# Mutating a minibinder against a bacterial AhpC/TSA domain protein

The binder covers a largely hydrophobic surface, where helices displaying leucine and aromatic side chains adjoin a loop with backbone groups available for hydrogen bonding. This surface belongs to the target, a bacterial alkyl hydroperoxide reductase subunit C/thiol specific antioxidant (AhpC/TSA) domain-containing protein. All structures and binding effects described here are computed, not observed.

Target sequence: MRYWRVPSPITSLVLFAIAQLWGACGTTKAQAPTLRPASTSRLELTVSRLGGGTLALGALRKQVVVLTLFTTWSLRAQAETSRFNQIAARYAGKGVVVVGVALQRRGRALVKTYVDFVGLRFPVGIADPEDLRLVGALGLTKRVPRTLLYDQRGHLRQDHSAGQTDFPRLIEGIGKLLRSGAPPLVQRRSP

Starting binder, 65 residues: MTIEEVADILRREGAPEKAIKFLLSFGDDYVAEIRRNENGFMVFVFLKGAEEPAVSIVLRYPKRQ

Structure prediction before any mutation:
Amino acid sequence: MRYWRVPSPITSLVLFAIAQLWGACGTTKAQAPTLRPASTSRLELTVSRLGGGTLALGALRKQVVVLTLFTTWSLRAQAETSRFNQIAARYAGKGVVVVGVALQRRGRALVKTYVDFVGLRFPVGIADPEDLRLVGALGLTKRVPRTLLYDQRGHLRQDHSAGQTDFPRLIEGIGKLLRSGAPPLVQRRSP
Amino acid sequence: MTIEEVADILRREGAPEKAIKFLLSFGDDYVAEIRRNENGFMVFVFLKGAEEPAVSIVLRYPKRQ
Repeated sequence: MRYWRVPSPITSLVLFAIAQLWGACGTTKAQAPTLRPASTSRLELTVSRLGGGTLALGALRKQVVVLTLFTTWSLRAQAETSRFNQIAARYAGKGVVVVGVALQRRGRALVKTYVDFVGLRFPVGIADPEDLRLVGALGLTKRVPRTLLYDQRGHLRQDHSAGQTDFPRLIEGIGKLLRSGAPPLVQRRSP
Repeated sequence: MTIEEVADILRREGAPEKAIKFLLSFGDDYVAEIRRNENGFMVFVFLKGAEEPAVSIVLRYPKRQ
């Protein structure tokens, strides 16, 4: 069996060419840009804070905001917790805030117990997913987890709404936003 | 299964005490399901009569310490 493990050159070329043509014809597998254009609206939303008080997300200007929406029954959201904890720790005091919001109409005590057990190490709020103010600010959330990246001016720059977070793209987006907030390398006299 | 029955399974399997306490924090209005996977357990807690869990968690077997 001389061809037991041999792809023919013609077979390999044809499969490669077909894949390239479909990619070249603009298949949906092209990577999304790291940052979408800044939204016309800015993040304005206040949610009930777990542990008391409120989280005023509109007060987080000058900071990059990573907003992760979850439920206590989403295994995928639980699986993402360690990555968000790492992001929060990595960027502590460096102009990035991670905020979680449990999309649950009731169950504050349940959410608190879950947050403590799972070990979410960032601020957590709770909100009704059907609250008109929430829907107006974020749009309808169809799948959790959903992760939104907002720039320092509160404009939406990434929306990971397919039921999981693209962490490489998120990290790259955070980095780009932090660099755009730094002074230019070229000296500029602007009194 | 009752919350207590699932907690007893977890205890016999050597789950961390914090996981057992978490499960026992649910009252009599809740029931649970437990499923094994290759690396541990999935635990689902339901309000009685609900189709969806109120809580879903994954617990992994402890590594040797």

The binder's third strand hydrogen-bonds to target T72, W73 and Q78. Its second strand rests against target L75, and its second helix against target T113 and F117. Each trial mutates the incumbent, the best binder so far.

## Trial 1: A19V+F22W

In the binder's second helix, A19 touches target F117, and F22 touches target T113 and F117. The variant is predicted to bind less strongly than the incumbent and is set aside.

Both new residues still meet F117, and W22 hydrogen-bonds to T113, but the pose shifts and binder K18 loses its hydrogen bond and packing with F117. The combined bulk may displace the helix.

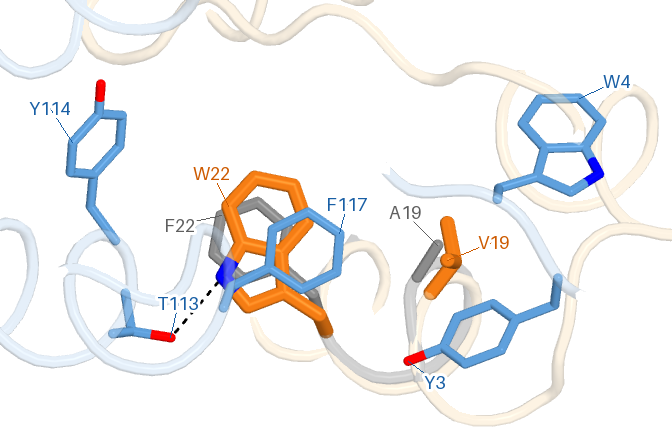
F22W and A19V near target Y3, W4, T113, Y114 and F117, with the old binder superposed on the new pose (old side chains gray, new orange, target residues blue). These views use one predicted model apiece and draw its polar contacts as dashes; the text goes by what most predictions agree on, which may be fewer bonds.

## Trial 2: F26L+M42F

Binder F26, in a loop, contacts target L110, while M42, in the second strand, contacts target L75. The computed result is poorer binding, so the incumbent stays.

F42 keeps the L75 contact, but L26 only grazes L110. The shorter reach of leucine is a plausible cause, although neither mutation is tested alone.

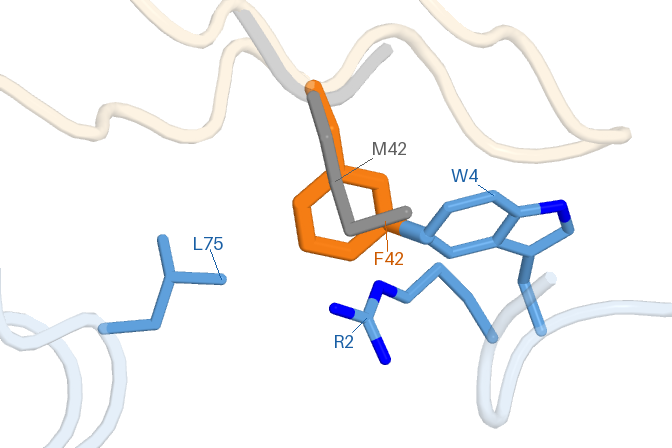
M42F with target R2, W4 and L75.

## Trial 3: F26M+P53Y

Both positions lie in binder loops, where F26 rests on target L110 and P53 just brushes target W73. Predicted binding strength shrinks sharply, and the pair is dropped.

The variant cannot be placed reliably on the target, so contacts offer no explanation. Losing proline's backbone restraint might loosen the approach to the third strand.

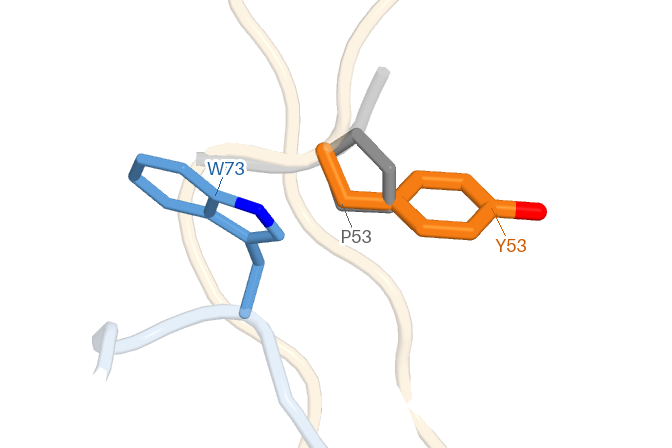
P53Y beside target W73, with the variant superposed on the earlier design's pose.

## Trial 4: F26M+I57Y

Binder F26 contacts target L110, and I57, in the third strand, sits among target Q78, Y114 and F117. This variant is expected to bind less strongly than the incumbent and is not kept.

M26 still reaches L110. Y57 retains Q78 and F117 but loses Y114, and binder L59 separates from F117. A long, flat ring may fit here less well than branched isoleucine, though F26M may share the cost.

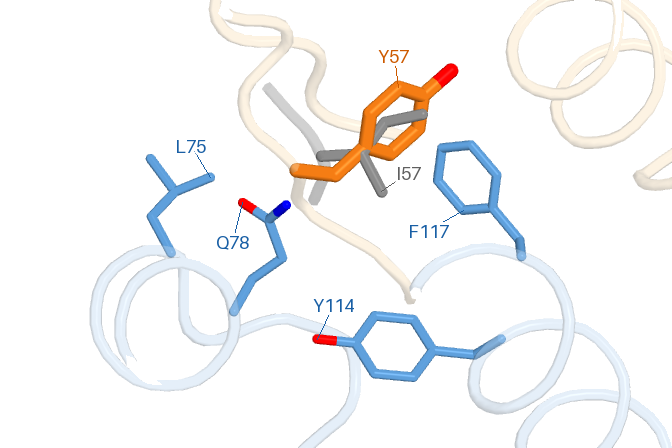
I57Y with target L75, Q78, Y114 and F117.

## Trial 5: V58M

Binder V58, in the third strand, lies against target L75 and hydrogen-bonds through its backbone to target Q78. The prediction is improved binding, and V58M is carried forward.

M58 preserves the hydrogen bond but gives up the L75 contact. The contacts therefore do not explain the gain.

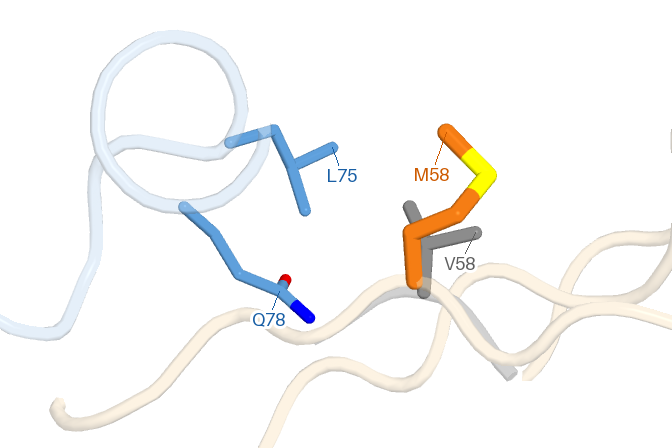
V58M with target L75 and Q78.

## Trial 6: A19V+M58V

Binder A19 touches target F117 from the second helix, and the M58 backbone bonds to target Q78. Modelled binding strength falls steeply, leaving the incumbent in place.

In a shifted pose, V19 still meets F117, while V58 keeps its hydrogen bond and regains target L75. Undoing V58M probably accounts for some of the loss. Valine, which suits helices less well than alanine, may add a penalty at position 19.

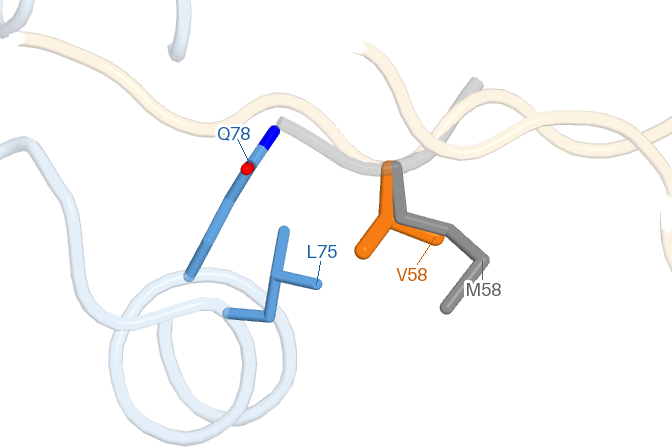
M58V near target L75 and Q78, with the old binder superposed on the new pose.

## Trial 7: F22Y+L59V

Binder F22 lies against target T113 and F117, and L59, in the third strand, also touches F117. The variant is predicted to bind more strongly than the incumbent and replaces it.

Y22 keeps both contacts and adds target Y114. The pose shifts, V59 makes no lasting contact, and binder F26 leaves target L110. Broader aromatic packing at position 22 may outweigh these losses, but the two mutations' effects cannot be separated.

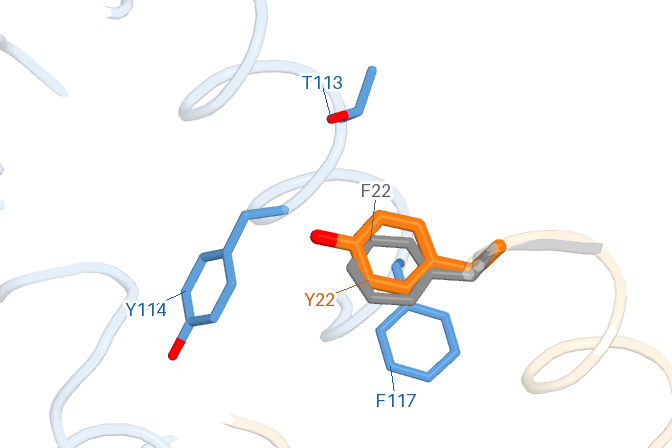
F22Y near target T113, Y114 and F117, with the old binder superposed on the new pose.

## Trial 8: R36E

Binder R36, in the first strand, has no persistent contact with the target. The computed result is essentially unaffected binding, and the mutation is not adopted.

The pose moves, but E36 likewise finds no steady partner, which probably explains why the charge reversal is tolerated.

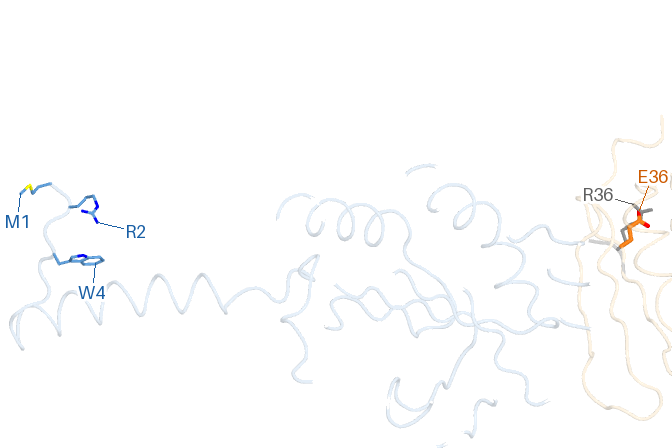
R36E with target M1, R2 and W4.

## Trial 9: Y22V

Binder Y22 spans target T113, Y114 and F117 from the second helix. Expected binding strength shrinks greatly, so tyrosine is retained.

No dependable pose emerges. Valine is presumably too short to replace the ring against this aromatic patch.

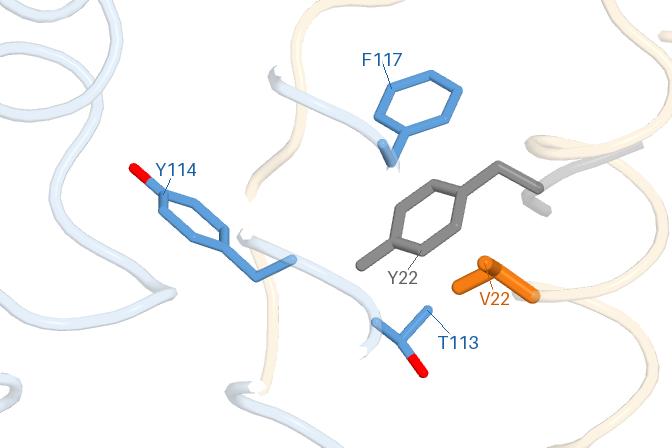
Y22V with target T113, Y114 and F117.

## Trial 10: S56F

Binder S56, in the third strand, pairs backbone to backbone with target T72, hydrogen-bonds to the backbone of target W73, and touches W73 and L75. The variant is predicted to bind far less strongly than the incumbent and is discarded.

F56 adds packing and a backbone hydrogen bond with target Q78 but loses the bond to W73. As the pose shifts, binder Y22, F44 and I57 lose target Y114, L75 and Q78, respectively, while binder F26 and M58 gain target L110 and A79. Serine's small size and hydroxyl probably permit a close fit that phenylalanine disrupts.

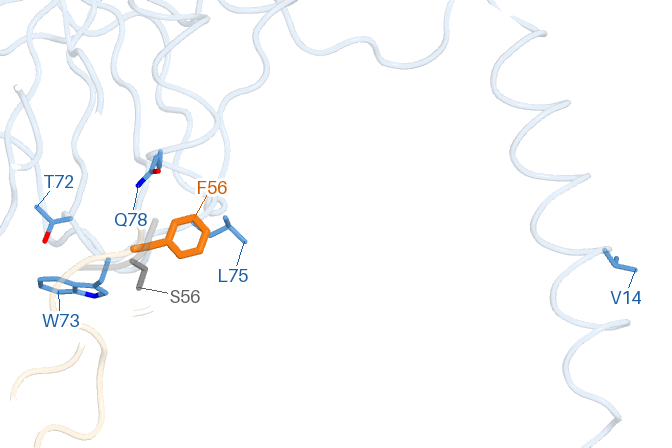
S56F with target V14, T72, W73, L75 and Q78.

## Trial 11: E33V+F46E

Binder E33 and F46, in the first and second strands, do not steadily touch the target. The prediction is roughly unchanged binding, and the incumbent stays.

Neither replacement engages the target. In the shifted pose, binder F26, P53 and S56 gain contacts with target L110, W73 and Q78, respectively, while binder I57 loses Q78. These changes may offset one another.

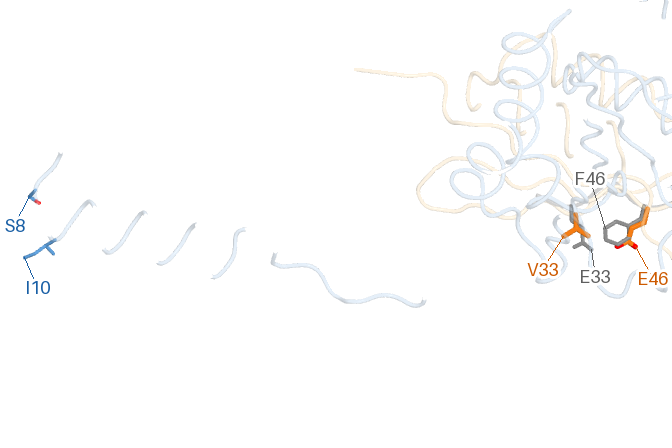
E33V and F46E with target S8 and I10.

## Trial 12: K18E+R35F

Binder K18, in the second helix, leans on target F117 and hydrogen-bonds to its backbone, while R35, in the first strand, touches target W4. Computed binding strength drops sharply, and both mutations are rejected.

The binder adopts a different pose, with E18 on W4 and F35 against target T72, L110, T113, Y114, F117 and V118. Removing the lysine while adding an exposed ring may favor a competing, poorer arrangement.

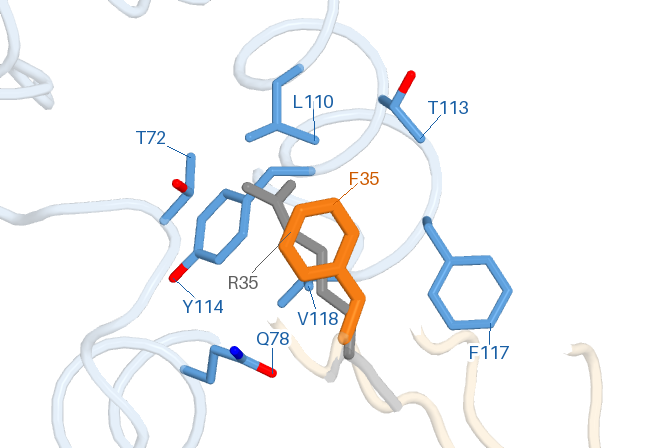
R35F near target T72, Q78, L110, T113, Y114, F117 and V118, with the old binder superposed on the new pose.

## Trial 13: M42I+P53N

Binder M42 contacts target L75, and loop residue P53 skims target W73. The variant is expected to bind less strongly than the incumbent and is set aside.

Both replacements keep similar contacts, but the pose shifts. Binder Y22, F44 and I57 lose target Y114, L75 and Q78, respectively. New contacts from binder F26 to target L110, and from binder S56 and M58 to Q78, apparently fail to compensate.

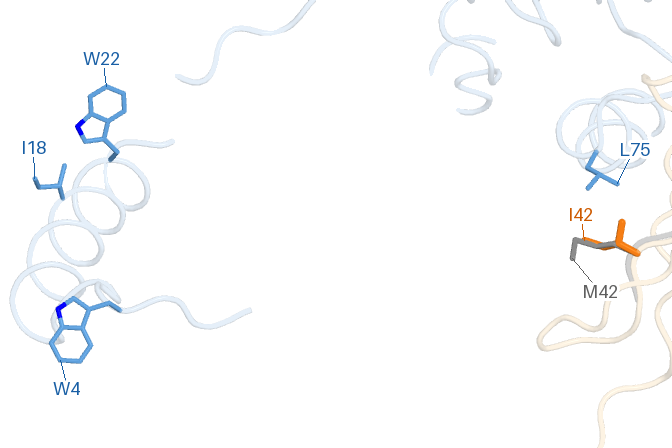
M42I with target W4, I18, W22 and L75.

## Trial 14: R36E+A54E

Binder R36 has no steady partner on the target, and A54, in the third strand, makes only a backbone hydrogen bond to target T72. The modelled result is improved binding, and both mutations are carried forward.

E54 keeps that bond, forms a salt bridge with target R106, hydrogen-bonds to the backbone of target G107, and lies against R106 and L110. The pose adjusts, returning binder F26 to L110 and letting the backbone of binder P53 bond to R106. E36 remains unengaged and changes little alone in trial 8, so the gain probably comes from E54 complementing the positively charged target loop.

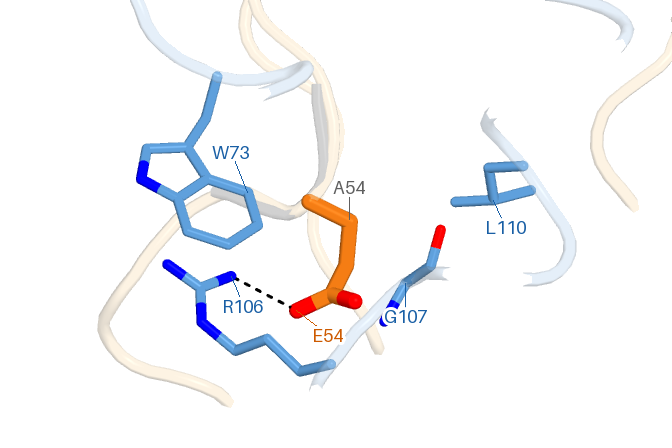
A54E with target W73, R106, G107 and L110.

## Trial 15: E54K+V55L

Binder E54 engages target T72, R106, G107 and L110, and its strand neighbor V55 also touches L110. Predicted binding strength shrinks drastically, and the incumbent stands.

The variant has no trustworthy pose. Repulsion between lysine and R106 is a likely cause, though the larger L55 could also crowd the interface.

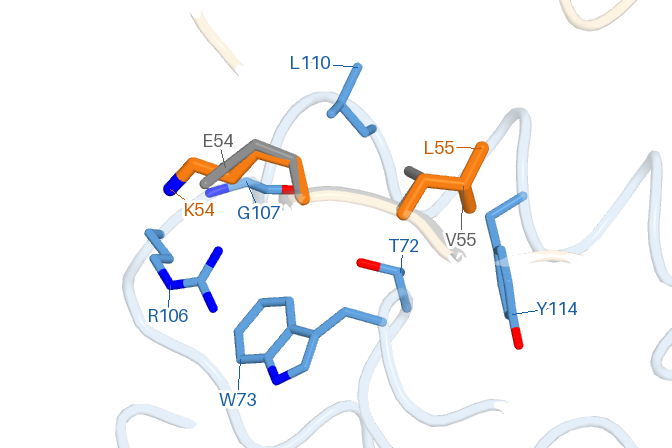
E54K and V55L near target T72, W73, R106, G107, L110 and Y114, with the variant superposed on the earlier design's pose.

## The final design and the target's preferences

The best design is F22Y+R36E+A54E+V58M+L59V. It is predicted to bind far more strongly than the starting binder, through a confidently modelled interface.

Final sequence: MTIEEVADILRREGAPEKAIKYLLSFGDDYVAEIRENENGFMVFVFLKGAEEPEVSIMVRYPKRQ

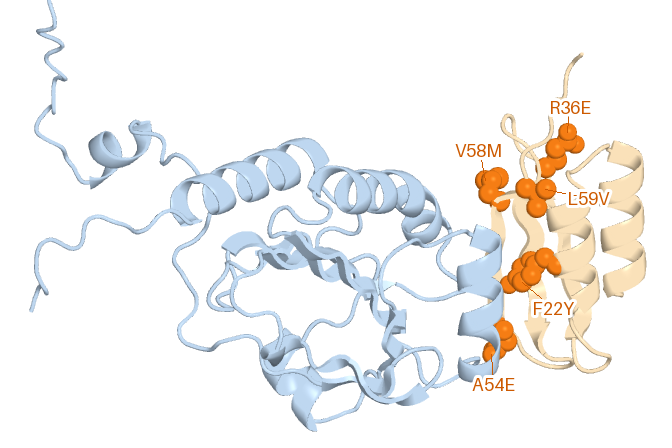
The final complex, with the target pale blue, the binder pale orange, and side chains that differ from the start as orange spheres.

The predictions favor a binder strand whose backbone bonds to target T72 and Q78. Along it, they prefer glutamate at 54 facing target R106 and G107, a small serine at 56 beside target W73, and methionine over valine at 58. In the second helix, they favor tyrosine or phenylalanine at 22 against the target's T113, Y114 and F117 patch, supported by binder K18, A19 and I57. Nonpolar packing completes the interface, with binder M42 and F44 on target L75, and binder F26, Y30 and V55 on target L110.

The clearest changes to avoid are shrinking binder position 22 to valine and enlarging 56 to phenylalanine. On the weaker evidence of paired mutations, the predictions also disfavor reversing the charge of binder K18 or E54, adding bulk at 19, 55 or 57, placing tryptophan at 22, and replacing F26, M42 or P53.